Q: A lysine on the target lies against side chains from CDR1, CDR2 and CDR3 of a nanobody. What are these proteins?

A: The target is a DipZ thioredoxin-like C-terminal domain-containing protein from Alphaproteobacteria, possibly just one domain of it, and the binder is a 112-residue nanobody. All structures and outcomes here are predictions, with no affinity measurements behind them.

Q: The target sequence is: MHERPRAELQIRNRLRPNAYRPKGDWTVCKDNATLNQPGGAITCRFHARDLHLVLGPSADDKPPRFKVLVDGKAPGADHGAYIDENGDGTMSDQRLYQLVRQSGAVGGRLFEIQFLDVGAQAFAFTFG

The starting nanobody, the first working design, is: EVQLVESGGGLVQAGGSLRLSCVASGITLSGRLTAWYRQPPGNERDWVATIFRTLTFYADSVKGRFTVSRDNAKNTLYLQMNSLEPEDTATYYCWDDEENIWGQGTLVTVSS

Structure prediction before any mutation:
Amino acid sequence: MHERPRAELQIRNRLRPNAYRPKGDWTVCKDNATLNQPGGAITCRFHARDLHLVLGPSADDKPPRFKVLVDGKAPGADHGAYIDENGDGTMSDQRLYQLVRQSGAVGGRLFEIQFLDVGAQAFAFTFG
Amino acid sequence: EVQLVESGGGLVQAGGSLRLSCVASGITLSGRLTAWYRQPPGNERDWVATIFRTLTFYADSVKGRFTVSRDNAKNTLYLQMNSLEPEDTATYYCWDDEENIWGQGTLVTVSS
Repeated sequence: MHERPRAELQIRNRLRPNAYRPKGDWTVCKDNATLNQPGGAITCRFHARDLHLVLGPSADDKPPRFKVLVDGKAPGADHGAYIDENGDGTMSDQRLYQLVRQSGAVGGRLFEIQFLDVGAQAFAFTFG
Repeated sequence: EVQLVESGGGLVQAGGSLRLSCVASGITLSGRLTAWYRQPPGNERDWVATIFRTLTFYADSVKGRFTVSRDNAKNTLYLQMNSLEPEDTATYYCWDDEENIWGQGTLVTVSS
């Protein structure tokens, strides 16, 4: 039986200024950003097959919903394991979410995640 | 040089309606994340509503009564307030996320 590992080392990675653009009312700490009101977003231009984002809910009641866009549109076939082809997902626990996996040739893309509910915390991007 | 100017506040009886306006200059509001906040007398500033692209979001206390909208041609953000209650009494501010600027506010007083 495996305990879920603490992600302290991976969570310590900050959202880097100028590589990511948060939109909305955020509290930015050393290790994370917490969305204070619904309707915020994070954008990131990336060039990789996979985009992952460490996300977690700040409270245990209802999992916050989110929507992912790639180049301003639904990800379709490029959707990752934690969203559907329309880009819809929820964050039920703190983990690394694979949000985009480019299905064809790998190119530079504009990632956006829109947070539809309060209680989203964002920690770090990784790329593969 | 970037400014937000609120107007439309005033005295209204409970159950009444008001439409607030926030005119922007020095920025173009289209597509931006913008919001309404309010500060009741002697209290902290509370979030009211957000508009971002085509999405709108509301505090639970105003859901169903208030509507945020934007007229891109007039570069103006609106807050339509219906079924006003005395608890809605506050100074109302508009806010632009990208510039992190506030207007000077417009006072709404709802009498019983």

Numbering sequentially along each chain, without an antibody scheme, how do they meet?

A: The lysine is target Lys23, touched by binder Leu33, Phe52 and Asp97. The binder's CDR2 also reaches target Glu112 and a patch formed by Pro38, Gly39 and Leu116. Binder Trp47 rests on target Gln37 and Pro38, and binder Trp95 on target Gly24.

Q: What does T50V do in CDR2?

A: Binder Thr50 has no consistent contact with the target. Predicted affinity decreases sharply, and the variant cannot be placed reliably. Contacts do not explain this, though the lost hydroxyl may support the binder's own structure.

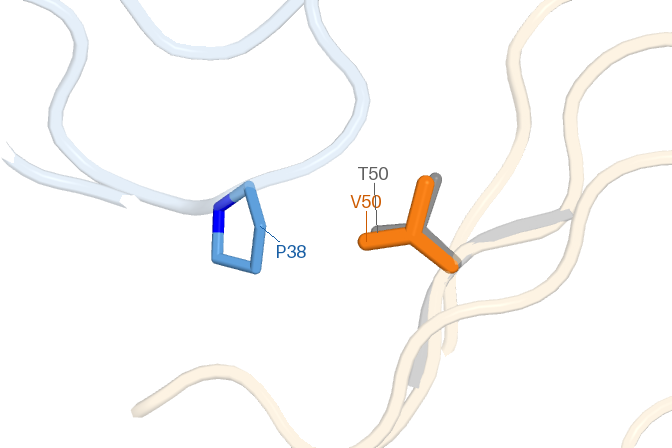
T50V near target Pro38, with the old side chain gray, the new one orange and target residues blue. Each close-up shows one of several predicted models, with close polar atoms joined by dashes; a bond that most other predictions lack is treated as absent in the text.

Q: And D97H, in CDR3?

A: Binder Asp97 lies against target Lys23 and hydrogen-bonds to the Gly24 backbone. With histidine, predicted affinity is far lower. No dependable pose emerges, perhaps because the ring is too bulky so near the target's main chain.

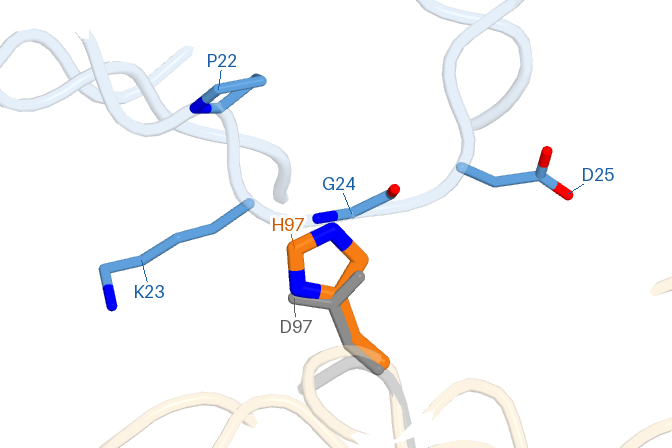
D97H beside target Lys23, Gly24 and Asp25.

Q: What about R53Y?

A: Binder Arg53 forms a salt bridge with target Glu112. Predicted affinity falls steeply, leaving the binding mode uncertain. Tyrosine has no positive charge to offer the glutamate, which is the likely cause.

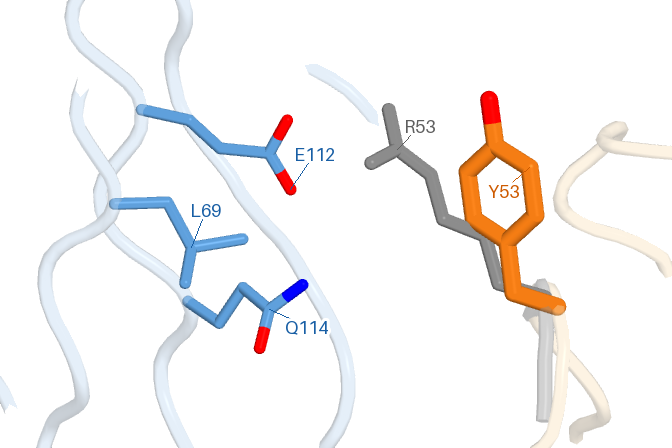
R53Y near target Glu112 and Gln114.

Q: How does F57M fare?

A: Binder Phe57 covers target Pro38, Gly39 and Leu116. Predicted affinity decreases. Methionine reaches the same residues, but a flexible chain may cover them less well than a flat ring. Binder Phe52 and Leu55 gain some packing, while binder Tyr37 loses a hydrogen bond to target Asp25.

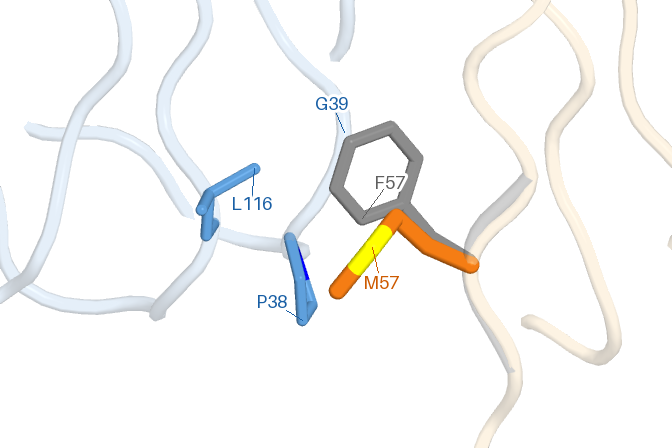
F57M with target Pro38, Gly39 and Leu116.

Q: What happens with L33Y, in CDR1?

A: Binder Leu33 sits against target Lys23 and Gly24. The mutation brings a large decrease in predicted affinity, with no trustworthy complex. Glycine lets a partner approach closely, so there may be no room for tyrosine.

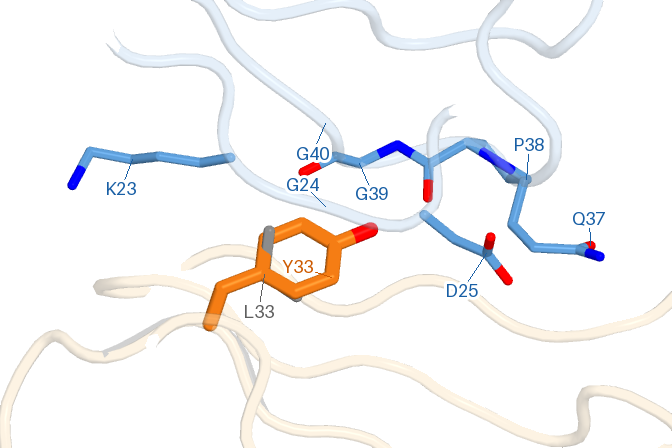
L33Y with target Lys23, Gly24 and Gly40.

Q: And F57I+D97Q together?

A: Binder Phe57 lies on the target's Pro38 patch, and binder Asp97 meets target Lys23 and Gly24. Predicted affinity is much lower, and the pose is unresolved. Branching at 57 or extra length at 97 could be responsible, but the pair does not separate them.

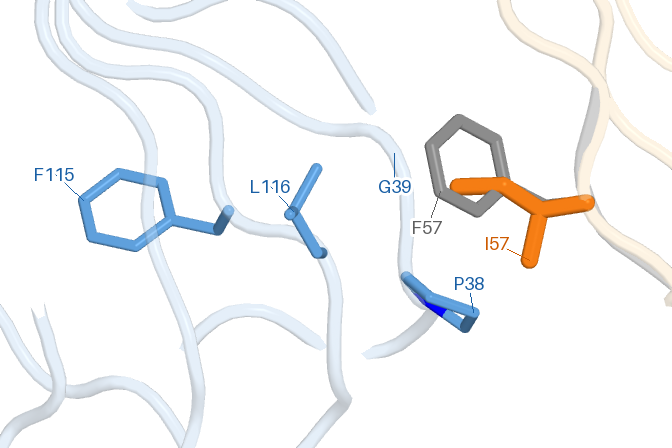
F57I, from F57I+D97Q, near target Pro38, Gly39 and Leu116.

Q: What does T54D do?

A: Binder Thr54, in CDR2, makes no lasting target contact. Predicted affinity increases, and this variant becomes the working design. The pose shifts, yet aspartate finds no steady partner either, so its contacts leave the gain unexplained. An effect on the loop's shape is possible.

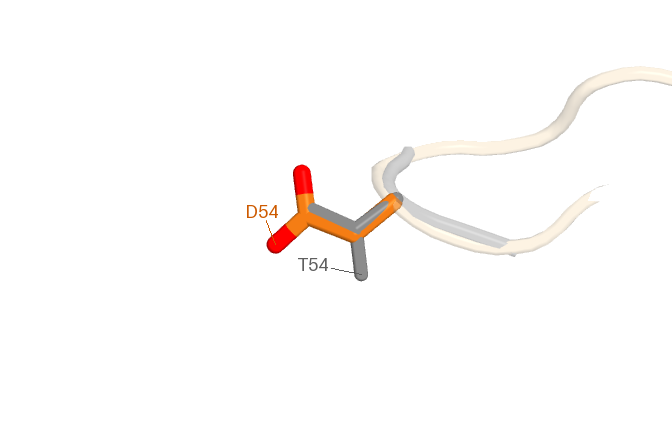
T54D, with no target residue close enough to be drawn.

Q: With Asp54 in place, what about D97E?

A: Binder Asp97 still touches target Lys23 and bonds to the Gly24 backbone. Predicted affinity is lower. Glutamate keeps both contacts and also presses on Gly24, but binder Glu98 loses a salt bridge with target Arg21. The extra carbon may displace the neighboring part of CDR3.

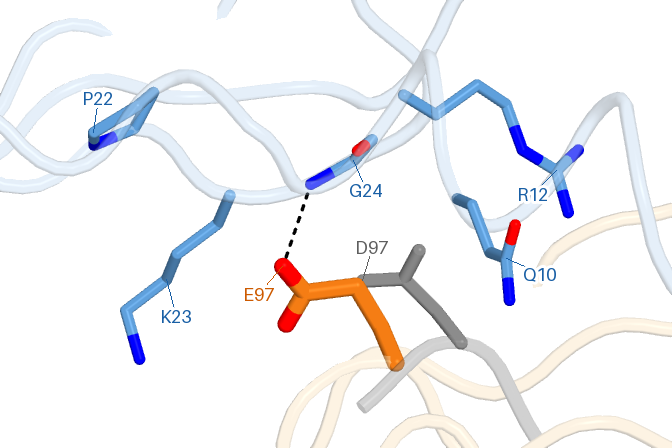
D97E among target Arg12, Lys23 and Gly24.

Q: And E98Y, next door?

A: Binder Glu98 pairs with target Arg21 in the working design. Here predicted affinity decreases. Tyrosine leans on Arg21 without a salt bridge, and a shifted pose brings binder Arg53 near target Lys23, positive against positive. Either change could contribute.

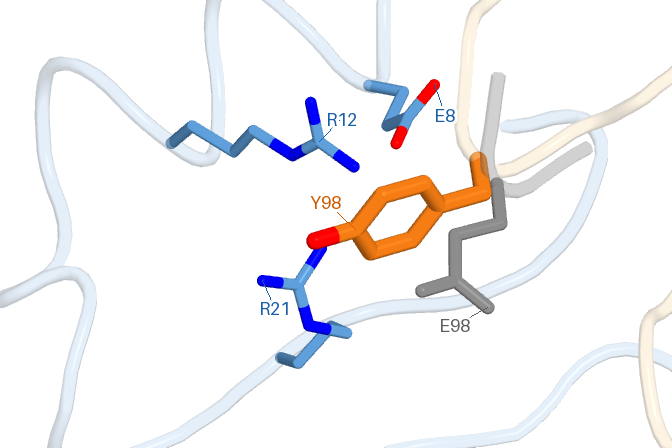
E98Y near target Arg12 and Arg21.

Q: How does D97S compare?

A: It replaces the binder aspartate that meets target Lys23 and Gly24. Predicted affinity is essentially unchanged, and the working design keeps Asp97. Serine preserves the hydrogen bond to the Gly24 backbone but loses the Lys23 packing, and the pose shifts, again putting binder Arg53 near Lys23. A short hydrogen-bonding side chain seems to matter more here than charge.

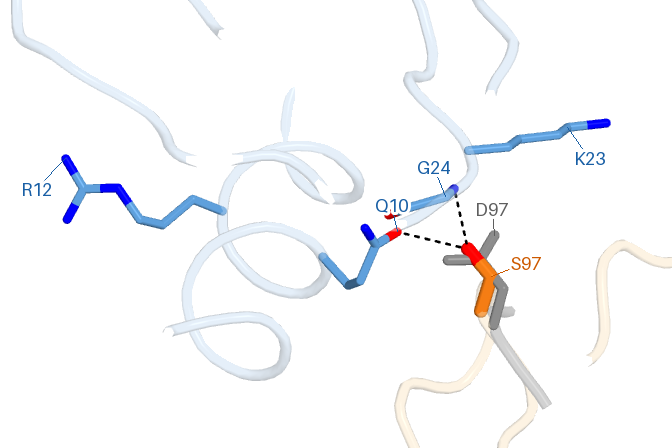
D97S beside target Lys23 and Gly24.

Q: What comes of F52Y+F57R?

A: Binder Phe52 now touches target Lys23, Ala41, Glu112 and Gln114, while binder Phe57 covers Pro38, Gly39 and Leu116. Predicted affinity is higher, and both mutations enter the working design. In a shifted pose, Tyr52 gives up Gln114 but hydrogen-bonds to Glu112. Arg57 keeps the old packing and bonds to the Leu116 backbone, despite the like charge of target Arg65 nearby, and binder Leu55 gains contact with Gly39. Adding hydrogen bonds while retaining most packing plausibly helps, though neither mutation can be credited alone.

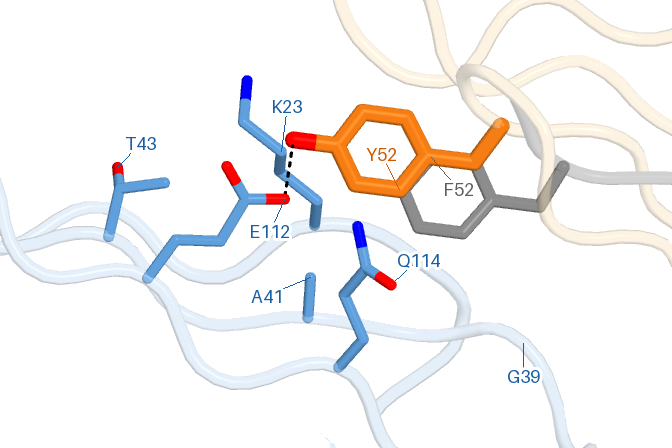
F52Y, from F52Y+F57R, with target Lys23, Ala41 and Glu112.

Q: From there, what does L33F+R53H do?

A: Binder Leu33 contacts target Lys23 and Gly24, and binder Arg53 lies against target Glu112 in a salt bridge. Predicted affinity decreases greatly, and no convincing pose is found. Phenylalanine may crowd position 33, and mostly neutral histidine would replace arginine poorly, but their shares are unknown.

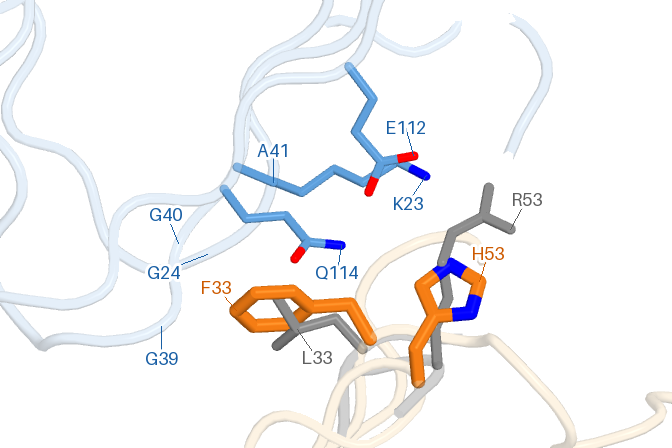
L33F+R53H with target Lys23, Gly24 and Glu112.

Q: And Y52K?

A: Binder Tyr52 rests on target Lys23, Ala41 and Glu112, hydrogen-bonding to the last. Predicted affinity is far lower, with the binder's placement in doubt. Lysine could in principle pair with Glu112, but it removes the ring and probably puts a positive charge beside Lys23.

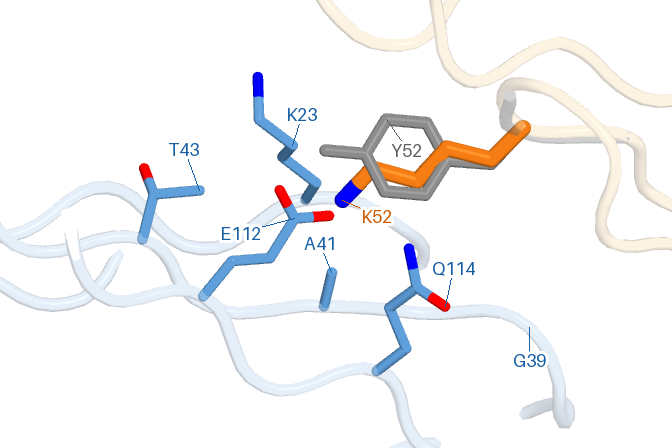
Y52K near target Lys23, Ala41 and Glu112.

Q: What about Y52N?

A: The same binder tyrosine goes, with its packing and its bond to target Glu112. Predicted affinity decreases. As the pose shifts, asparagine hydrogen-bonds to target Lys23 and Glu112, and the backbone of binder Gly31 also bonds to Lys23. These bonds apparently cannot make up for the ring's packing.

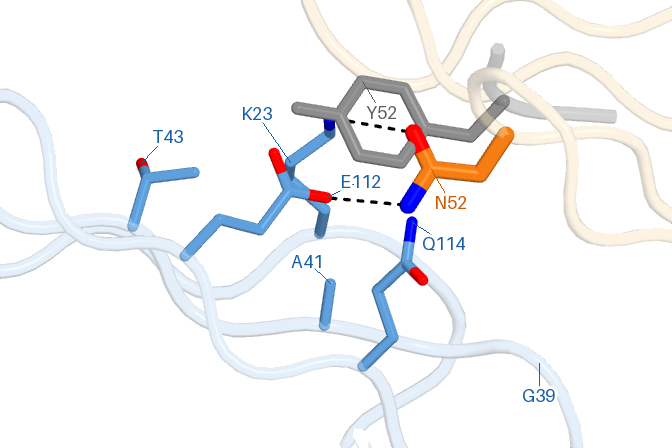
Y52N with target Lys23, Ala41 and Glu112.

Q: How does L55I fare?

A: Binder Leu55 touches target Gly39, Gln114 and Leu116. With its isomer, predicted affinity is lower. The pose moves, and although isoleucine retains Gln114 and Leu116, both it and binder Arg57 lose Gly39. Branching nearer the backbone seems to fit this surface less well.

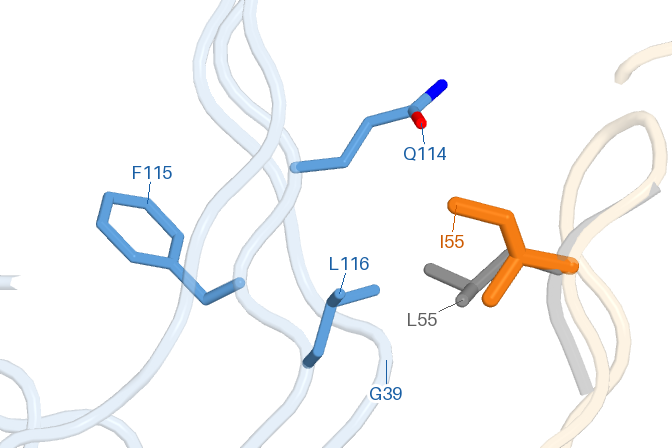
L55I with target Gly39, Gln114 and Leu116.

Q: And R53Y+R57E?

A: Binder Arg53 pairs with target Glu112, while binder Arg57 covers the Pro38 patch and bonds to the Leu116 backbone, near target Arg65. A large decrease in predicted affinity follows, without a reliable pose. R53Y was damaging by itself earlier and may suffice here, so little can be concluded about Glu57.

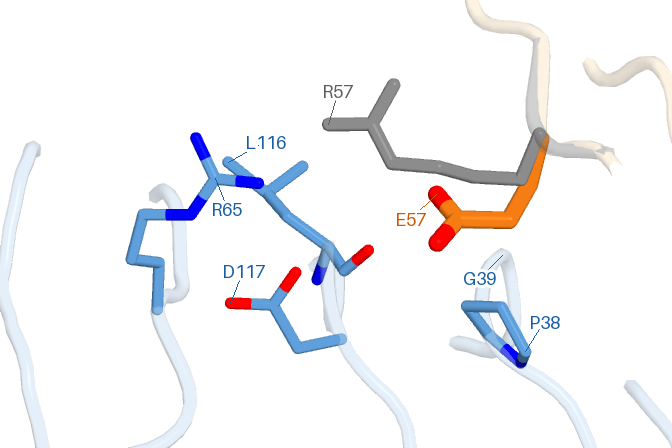
R57E, from R53Y+R57E, near target Pro38, Arg65 and Leu116.

Q: What does D97E do in the current working design?

A: Besides meeting target Lys23 and Gly24, binder Asp97 now makes a salt bridge and a backbone hydrogen bond with target Arg12. Predicted affinity decreases again. Glutamate keeps Lys23 and Gly24 but trades Arg12 for a salt bridge with Arg21. The shorter acid appears to fit better in both settings.

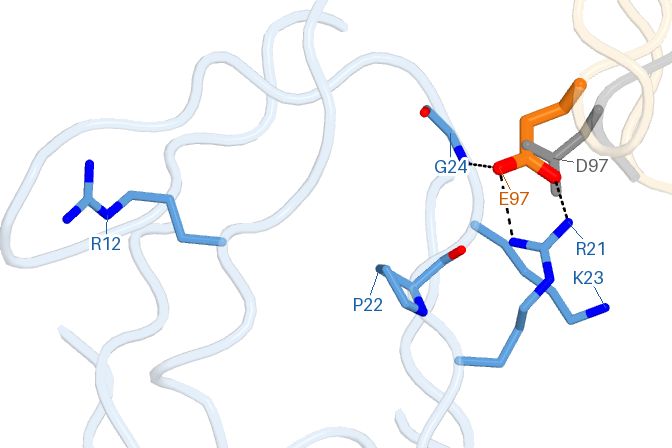
D97E among target Arg12, Arg21, Lys23 and Gly24.

Q: What about R57Q+E98T?

A: Binder Arg57 lies along target Pro38, Gly39 and Leu116, and binder Glu98 now has a backbone hydrogen bond with target Arg12. Predicted affinity is much lower, and the complex cannot be modelled with confidence. Glutamine may cover the patch poorly, or threonine may disturb CDR3; the variant cannot distinguish these.

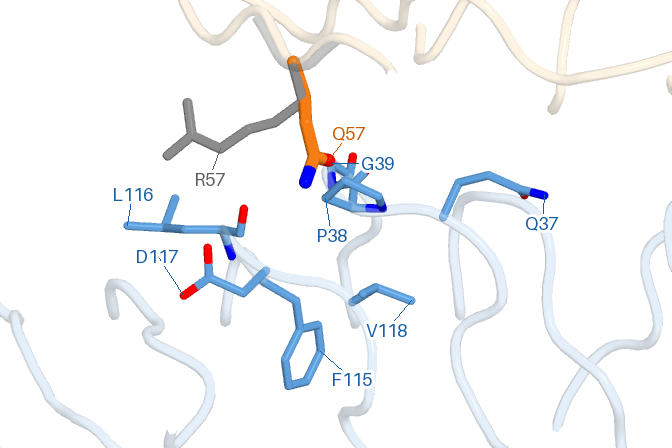
R57Q, from R57Q+E98T, near target Pro38, Gly39 and Leu116.

Q: And R53K?

A: Binder Arg53 both packs against target Glu112 and forms a salt bridge with it. Predicted affinity increases, so Lys53 joins the working design. The pose shifts, and lysine keeps the salt bridge without the packing. Its smaller charged tip may be easier to accommodate, though the contacts do not establish why it does better.

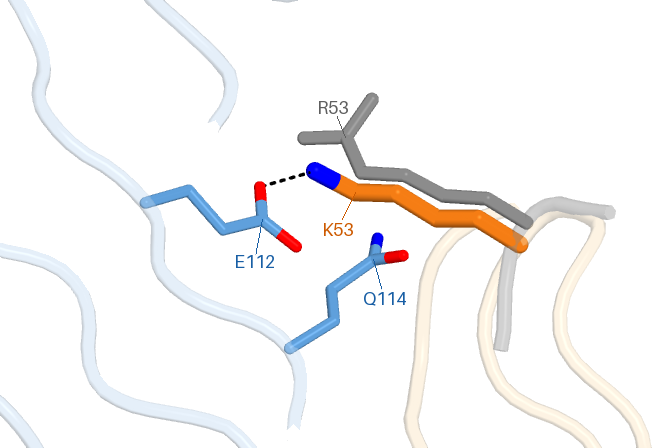
R53K with target Glu112 and Gln114.

Q: Which design comes out best overall?

A: The one carrying F52Y+R53K+T54D+F57R, all in CDR2. Its predicted affinity is far higher than the starting nanobody's, and its interface is modelled with confidence.

Its sequence is: EVQLVESGGGLVQAGGSLRLSCVASGITLSGRLTAWYRQPPGNERDWVATIYKDLTRYADSVKGRFTVSRDNAKNTLYLQMNSLEPEDTATYYCWDDEENIWGQGTLVTVSS

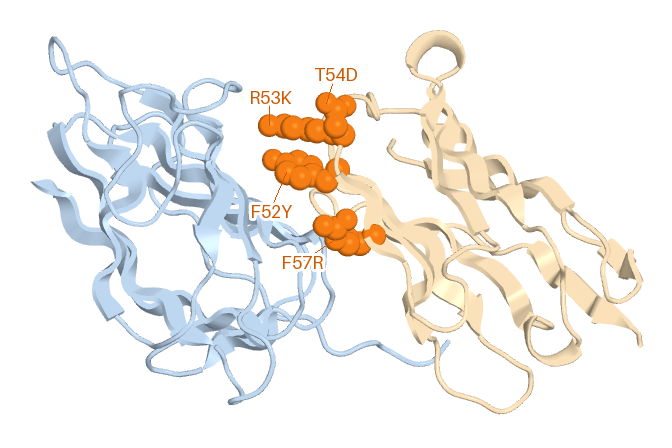
The whole final complex, with the target pale blue, the binder pale orange and the side chains that differ from the start as orange spheres.

Q: What does this target want from a binder?

A: Around target Glu112, the predictions favor a positive charge at binder position 53, lysine over arginine, and an aromatic ring at 52 that also covers Lys23 and Ala41. On the target's Pro38, Gly39 and Leu116 patch, they favor leucine at 55 and a side chain at 57 that covers the surface. Tyr52 and Arg57 each add a hydrogen bond, but are supported only as a pair.

At target Lys23 and Gly24, they favor leucine at binder position 33 and a short hydrogen-bonding residue, aspartate or serine, at 97. Binder Trp47 and Trp95 supply packing but are never varied. Thr50, Asp54 and Glu98 are worth keeping, although they lack steady contacts in the final model.

The predictions argue against rings at 33 and 53, larger side chains at 97, lysine or asparagine at 52, and even the modest swaps to valine at 50, isoleucine at 55 or methionine at 57.